Study problems: redesigning a minibinder against a SleB domain

The target is a cell wall hydrolase SleB domain-containing protein from Alphaproteobacteria.

Target sequence: MIQFAAQSETTGEVAPLLRPVTCRELIVYARAVDYFGRGQSAETLQALAWVLLNRRRSVGDESAYARPMPGYLGEYDQVDAHLARGLGAMAQALSPGATDPTCGSTRFHHHHECPGWAAHMQLQAIAGSYLFYSQKF

Starting binder, 88 residues: HHHHHHHLDSAEDREVVEAILRLIEELFREFSDDEELREEVYALIRIVRQLFRAGVDPRVILEFARAMRRIIMERLRRRLRRRRRRRR

All structures and effects described here are computed by a structure prediction model, not measured, and may not reflect real binding.

1. Problem: The starting design serves as the first working design. Leu51, on the binder's helix 2, is cut back to alanine (L51A). What happens to binding when this side chain shrinks? Solution: Predicted affinity hardly moves, and the working design stays as it is. Leu51 packs on the target's Val79 and Leu87, while Ala51 keeps only a slight contact with Val79. Elsewhere, the binder's Ala43 now packs on the target's Cys23 and its Val56 on Ala84. These new contacts may offset the lost ones.

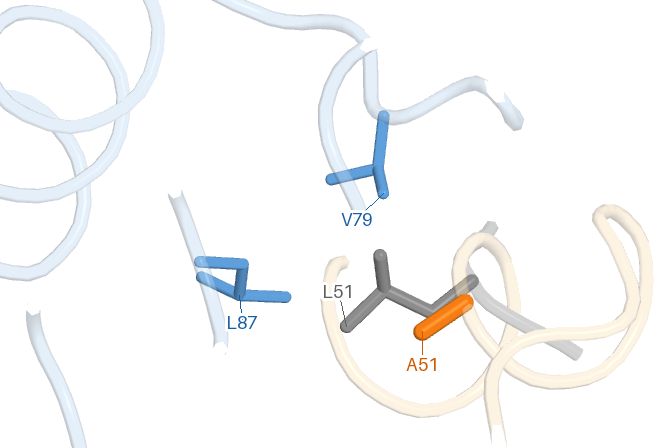
Close-up of L51A, with the old side chain in gray, the new one in orange and the target's Val79 and Leu87 in blue. These views use one predicted model apiece and draw its polar contacts as dashes; a bond that most other predictions lack is treated as absent in the text.

2. Problem: Three helix 2 residues change together: E40R/R46Y/Q50R. One acid becomes a base, one base becomes an aromatic, and one neutral side chain gains a positive charge. Does the interface tolerate this? Solution: Predicted affinity falls sharply, so the working design is kept. There, the binder's Glu40 packs on the target's Thr22 and hydrogen-bonds to the backbone of Cys23, Gln50 packs on Val79, and Arg46 lies near the like-charged Arg24. The model can't settle the variant on the target, so its new contacts can't be read. Reversing the charge at position 40 probably disturbs that hydrogen bond, but the three mutations are not separated.

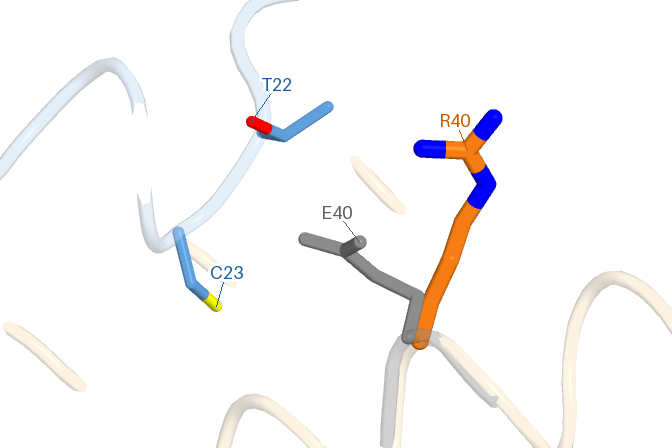
E40R laid onto the earlier design's pose, with the target's Thr22 and Cys23.

3. Problem: The next design combines L44F on helix 2 with V60A and R75K on helix 3. One side chain grows, one shrinks, and one swaps a base for another base. What is the net effect? Solution: The combination is predicted to diminish binding greatly, and it is set aside. In the working design, the binder's Leu44 packs on the target's Cys23, Val60 on Leu87 and Arg75 on Pro20. With the mutations, no reliable placement emerges. Alanine offers less surface than valine to pack against Leu87, which may contribute, though any of the three could be responsible.

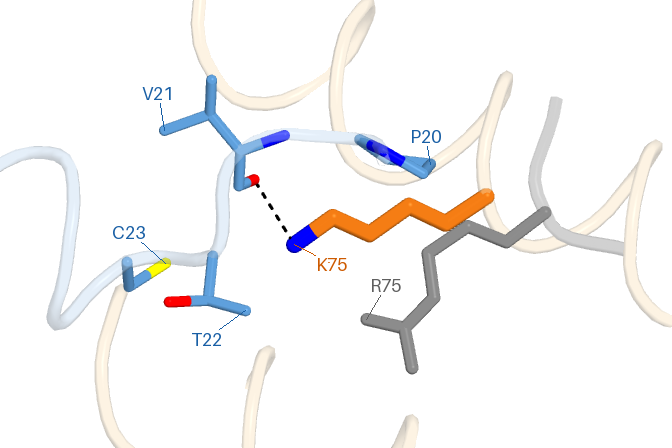
Close-up of R75K, with target residues Pro20, Val21, Thr22 and Cys23.

4. Problem: On helix 3, I71R/R75I puts a positive charge at position 71 and removes one at position 75. Can the charge simply move along the helix? Solution: Computed binding goes down by a large margin, and the working design remains unchanged. Its Ile71 packs on the target's Val21 and Leu94, and its Arg75 on Pro20. The model is unsure where the altered binder sits, so the replacement contacts are unknown. A full charge is likely a poor match for the oily side chains of Val21 and Leu94, although the loss of Arg75 may matter as well.

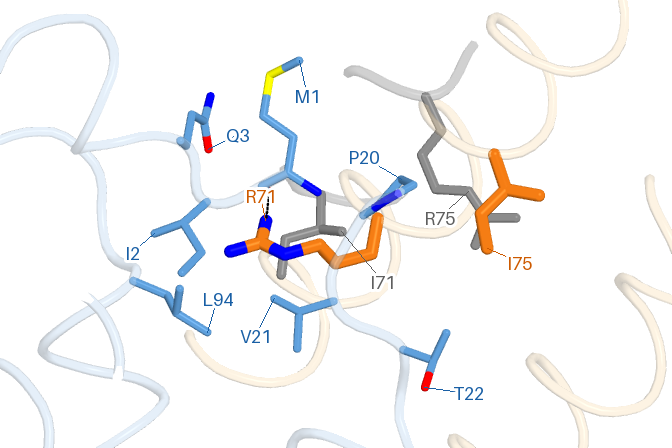
Close-up of I71R and R75I, with target residues including Pro20, Val21 and Leu94.

5. Problem: E40L and L44E on helix 2 exchange an acid and an oily residue one helical turn apart, while R70F on helix 3 trades a base for an aromatic ring. Does the interface survive? Solution: The modelled interface deteriorates badly, and the design is not carried forward. Before the change, the binder's Glu40 hydrogen-bonds to the backbone of the target's Cys23 and Leu44 packs on Cys23, while Arg70 hydrogen-bonds to the backbone of Leu94 and packs on Ser95 and Pro96. Afterwards, the binding position is too uncertain to interpret. Leucine's side chain can't form the hydrogen bond that Glu40 makes, a likely part of the loss, but the mutations were only tried together.

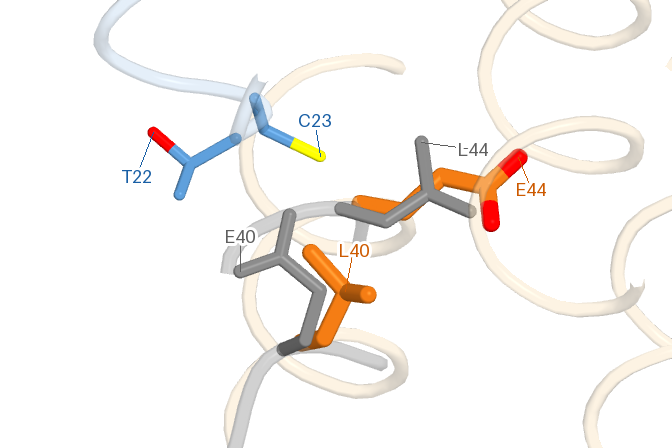
E40L and L44E laid onto the earlier design's pose, with the target's Thr22 and Cys23.

6. Problem: E40M on helix 2 removes a negative charge, and I71Q on helix 3 replaces an oily side chain with a neutral polar one. How does the pair fare? Solution: A large predicted loss follows, and the working design stands. It relies on the binder's Glu40 for contact with the target's Thr22 and the backbone of Cys23, and on Ile71 for packing against Val21 and Leu94. No dependable pose is found for the double mutant. Methionine is a poor substitute for glutamate's hydrogen bonding, which may explain part of the drop. This pair can't show what I71Q does by itself.

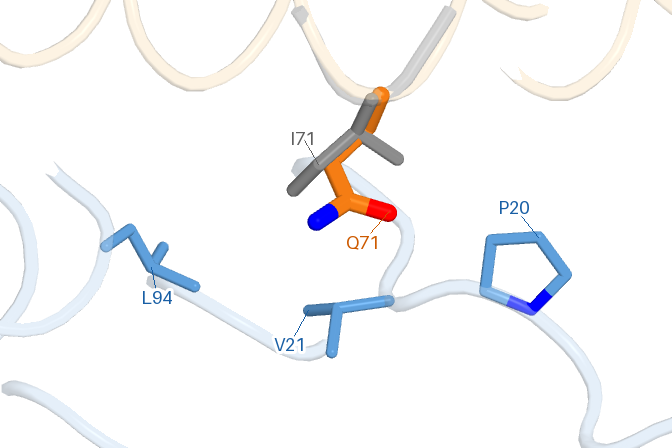
I71Q laid onto the earlier design's pose, with the target's Pro20, Val21 and Leu94.

7. Problem: R46Q and Q50Y alter helix 2, while V60A trims helix 3. A charge disappears, a ring arrives, and a small oily side chain gets smaller. Is this a better surface? Solution: Predicted affinity drops steeply, so nothing is carried over. In the working design, the binder's Arg46 sits near the target's Arg24, a like charge, while Gln50 packs on Val79 and Val60 on Leu87. Relieving the like charge does not rescue this combination, whose pose is unresolved. Reduced packing at position 60 is again one plausible cause, not an isolated one.

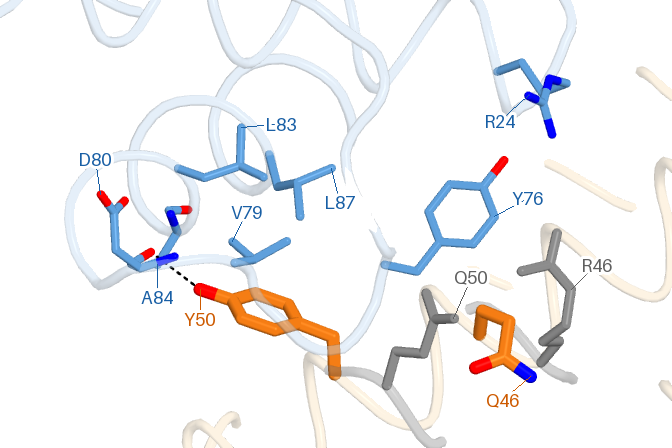
Close-up of Q50Y and R46Q, with target residues including Arg24, Val79 and Leu87.

8. Problem: A43G removes a methyl group on helix 2, F64Y adds a hydroxyl to a ring on helix 3, and A67M lengthens a helix 3 side chain. Do these adjustments help? Solution: They are predicted to diminish binding by a wide margin, and the working design is retained. Its Ala43 only grazes the target's Arg24, but Phe64 packs on Cys23, Leu26 and Leu87, and Ala67 on Ala91 and Leu94. The variant's contacts can't be assigned with confidence. Tyrosine's polar hydroxyl may fit poorly among such oily neighbors, but the blame could equally lie with either partner.

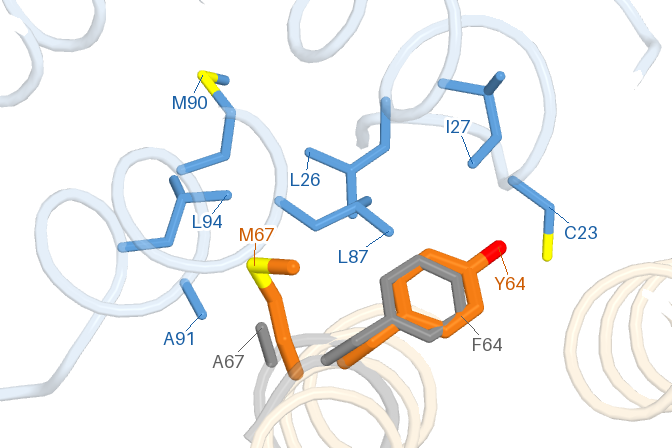
Close-up of F64Y and A67M, with target residues including Leu26, Leu87, Ala91 and Leu94.

9. Problem: E40P places a proline within helix 2, and V60I adds a little oily bulk on helix 3. What should be expected of the pair? Solution: Computed binding goes down heavily, and the working design is unchanged. The binder's Glu40 had packed on the target's Thr22 and hydrogen-bonded to the backbone of Cys23, and Val60 had packed on Leu87. The model gives no trustworthy arrangement for the new side chains. Proline disrupts helices, so E40P is the likelier culprit, although the test does not prove it.

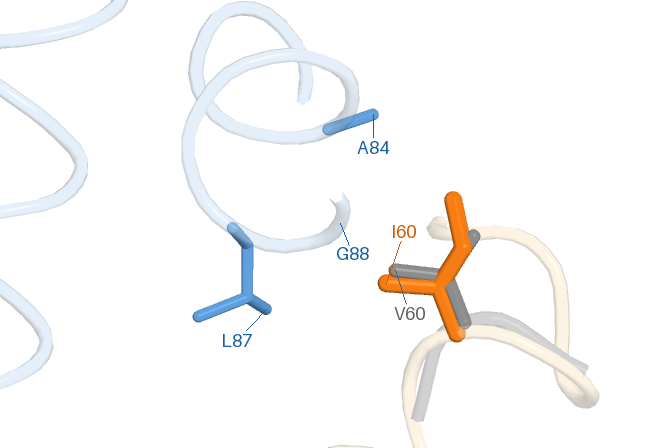
V60I laid onto the earlier design's pose, with the target's Ala84, Leu87 and Gly88.

10. Problem: Two helix 3 residues change: F64M replaces an aromatic ring with a flexible chain, and R70Q removes a positive charge. Can the helix do without both? Solution: The modelled interface worsens severely, and the design is dropped. In the working design, the binder's Phe64 packs on the target's Cys23, Leu26 and Leu87, while Arg70 hydrogen-bonds to the backbone of Leu94 and packs on Ser95 and Pro96. Where the mutant side chains settle is unclear. Losing the broad aromatic surface may weaken packing, but R70Q could account for the loss too.

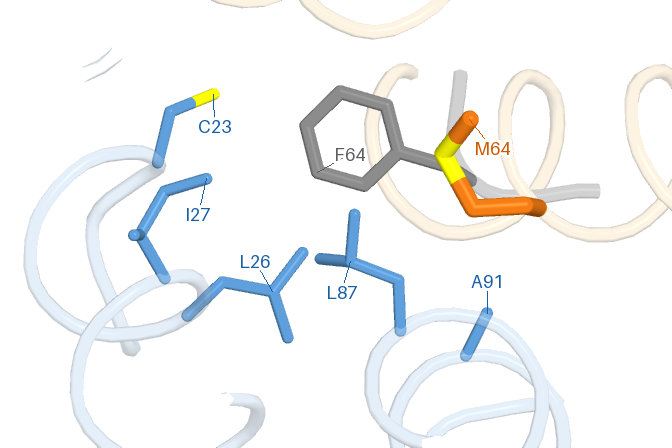
Close-up of F64M, with target residues including Cys23, Leu26 and Leu87.

11. Problem: A43E on helix 2 and R85E near the binder's C-terminal end both introduce an acid. Does the added negative charge pay off? Solution: Predicted affinity rises greatly, and this becomes the working design. Ala43 had only grazed the target's Arg24, whereas Glu43 packs on it and forms a salt bridge. Position 85 has no steady target contact before or after. The attraction of opposite charges at Arg24 is therefore the clearest likely reason, though a contribution from R85E can't be excluded.

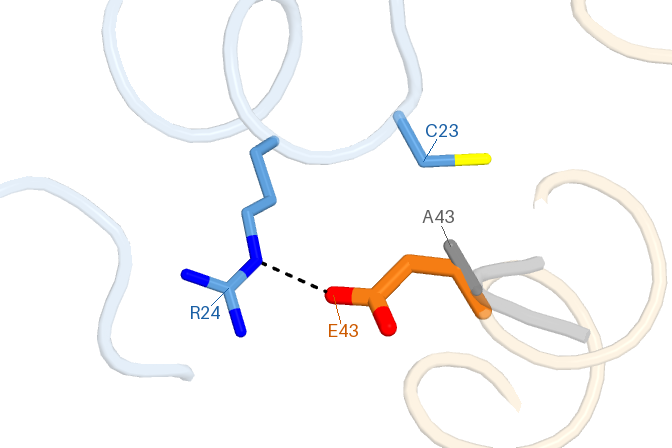
Close-up of A43E, with the target's Cys23 and Arg24.

12. Problem: I45R on helix 2 comes with two small enlargements on helix 3, V60I and A67V. What do they do to the new working design? Solution: The trio is predicted to boost binding, a plain gain, and all three mutations are carried forward. Val60 packs on the target's Leu87, and Ile60 also reaches Ala84. Ala67 packs on Leu94, and Val67 adds Ala91. Position 45 makes no steady target contact in either version. The extra oily surface probably helps, but the individual shares are unknown.

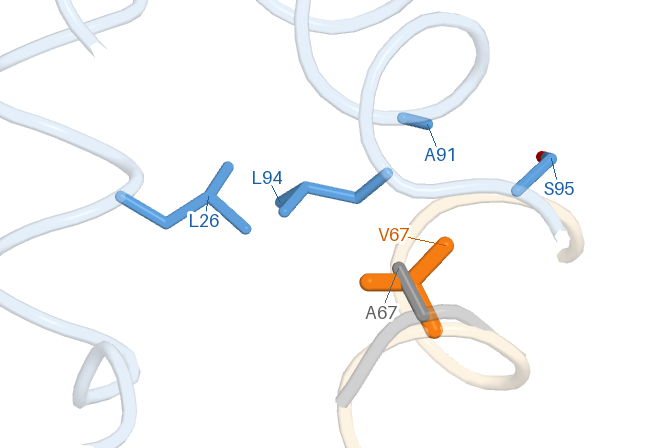
Close-up of A67V, with the target's Leu26, Ala91, Leu94 and Ser95.

13. Problem: Q50E on helix 2 keeps almost the same shape but adds a negative charge. Is the difference felt? Solution: Little changes in computed binding, and the working design keeps its glutamine. Gln50 hydrogen-bonds to the backbone of the target's Asp77 and packs on Asp77 and Val79; Glu50 packs only on Val79. A negative charge is probably less welcome beside Asp77, yet the lost contacts appear to cost little overall.

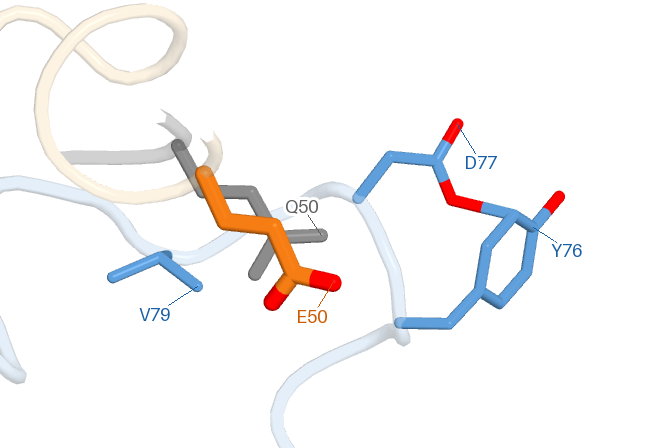
Close-up of Q50E, with the target's Tyr76, Asp77 and Val79.

14. Problem: L51F enlarges a helix 2 side chain, and M68A cuts back one on helix 3. Can one make up for the other? Solution: There is a large predicted loss, and the working design stays. In it, the binder's Leu51 packs on the target's Val79 and Leu87, and Met68 on Thr22, Cys23 and Leu26. The model finds no secure placement for the variant. Alanine at position 68 is probably too small to maintain those contacts, but the larger ring at position 51 may also be to blame.

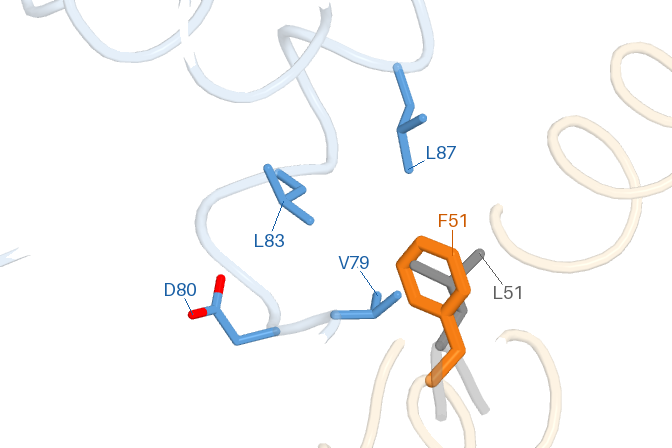
Close-up of L51F, with target residues including Val79 and Leu87.

15. Problem: I71Q returns, this time alone and in the current working design. What does a neutral polar side chain do here on helix 3? Solution: Predicted affinity rises, a plain improvement, and I71Q joins the working design. Ile71 packs on the target's Val21; Gln71 packs on Pro20 and Val21 and hydrogen-bonds to the backbone of Val21. The binder's Glu74 and Arg78 also gain packing on Pro20, and Arg78 gains a hydrogen bond to the backbone of Leu18. Glutamine's ability to pack and hydrogen-bond at once likely explains the benefit.

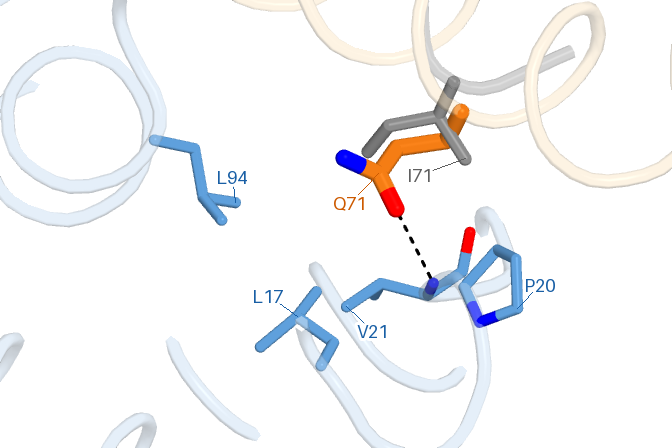
Close-up of I71Q, with the target's Leu17, Pro20, Val21 and Leu94.

16. Problem: I47W puts a large aromatic ring on helix 2. Does more surface mean better binding? Solution: The modelled interface is about as good as before, so the working design keeps Ile47. The isoleucine packs on the target's Cys23 and Ile27, while Trp47 also touches Arg24, Asp77 and Val79. The binder's Phe64 and Val67 gain contacts as well. Against this, Glu40 loses its contacts with Thr22 and the Cys23 backbone, and Glu43 no longer packs on Arg24. The bulky ring may gain its contacts at its neighbors' expense.

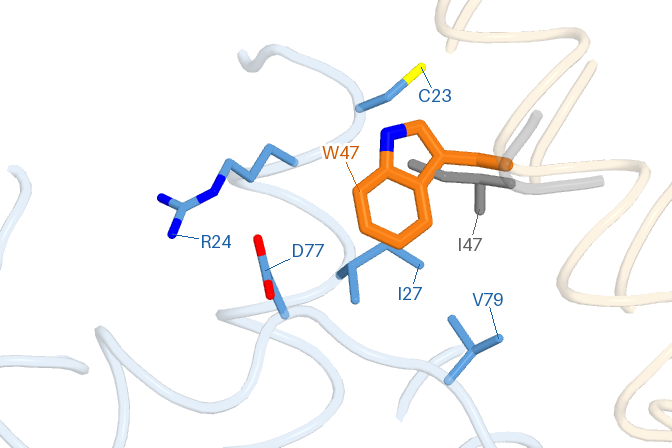
Close-up of I47W, with the target's Cys23, Arg24, Ile27, Asp77 and Val79.

17. Problem: R46Y and I47L change helix 2, and Q71V makes position 71 oily again. How does this combination perform? Solution: It is predicted to diminish binding strongly, and the working design is left alone. The binder's Tyr46 only skims the target's Arg24, and Leu47 packs on Cys23 and Ile27 just as Ile47 does. Val71 still packs on Pro20 and Val21 but loses the hydrogen bond to the Val21 backbone, which valine's side chain can't make. Glu74 also loses its packing on Pro20. These losses fit the direction of the result but may not account for its size.

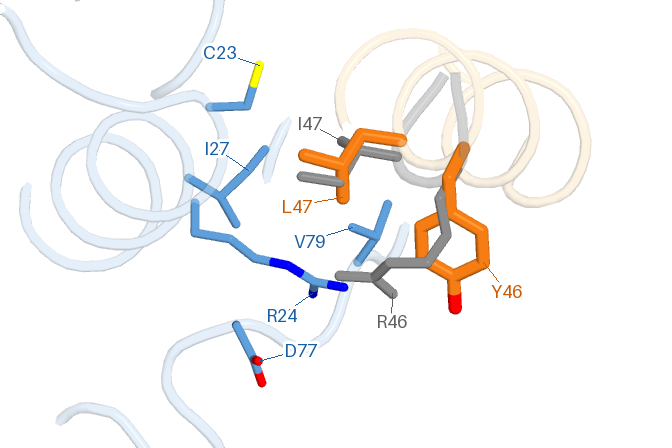
Close-up of I47L and R46Y, with target residues including Cys23, Arg24 and Ile27.

18. Problem: E43D shortens an acid and I47M exchanges oily side chains on helix 2, while E74F turns an acid into a ring on helix 3. Are these fair substitutes? Solution: Computed binding goes down by a large amount, and the working design is not replaced. Asp43 keeps the salt bridge with the target's Arg24 but no longer packs on it, perhaps because it is shorter. Met47 retains Cys23 but loses Ile27. Phe74 still packs on Pro20, while the binder's Arg78 loses its hydrogen bond to the backbone of Leu17. The contacts don't show which change matters most.

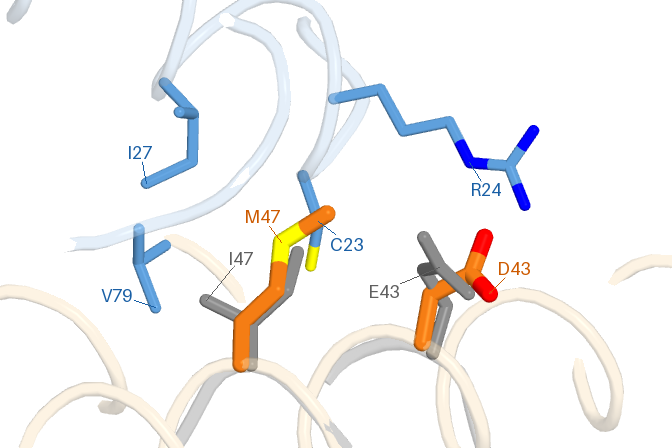
Close-up of I47M and E43D, with the target's Cys23, Arg24, Ile27 and Val79.

The best design overall is the one reached with I71Q in problem 15. It carries A43E/I45R/V60I/A67V/I71Q/R85E, and its predicted affinity is far above that of the starting binder.

Best binder: HHHHHHHLDSAEDREVVEAILRLIEELFREFSDDEELREEVYELRRIVRQLFRAGVDPRIILEFARVMRRQIMERLRRRLRRRRERRR

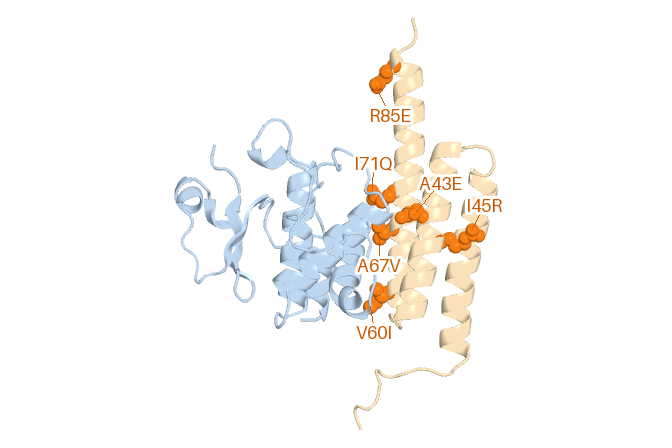
The whole complex, with the target in pale blue, the binder in pale orange and the side chains that differ from the start shown as orange spheres.

What this target wants from a binder

The predictions favor two helices that pair oily packing with a few well-placed polar contacts. On helix 2, position 43 favors glutamate, long enough to pack on the target's Arg24 and form a salt bridge, though its gain came together with R85E. Glutamate at position 40 also looks worth keeping: arginine, leucine, methionine and proline all appeared in designs that fell sharply, but never alone. Position 47 suits an oily side chain, and tryptophan's added size brought no clear benefit.

On helix 3, oily side chains at positions 60, 64, 67 and 68 cover the target's Cys23, Leu26, Ala84, Leu87, Ala91 and Leu94. Modest growth at 60 and 67 accompanied a gain, while the designs that trimmed 60 or 68, or altered Phe64, did poorly. Position 71 gives the clearest lesson, because I71Q was tested alone: a neutral side chain that packs and hydrogen-bonds beside Val21 is favored. Arginines at 70, 75 and 78 support the contacts around Pro20 and Pro96, but their separate value is untested.

Some positions are more forgiving. Trimming Leu51 or adding a charge at Gln50 changed little when done alone. What to avoid is less certain, since most failures combined mutations. The predictions advise caution with proline inside a helix, a full charge at position 71, and several simultaneous changes to contacting residues. Replacing Arg46 to escape the target's Arg24 is not supported either: every design that tried it fell, always with other mutations present.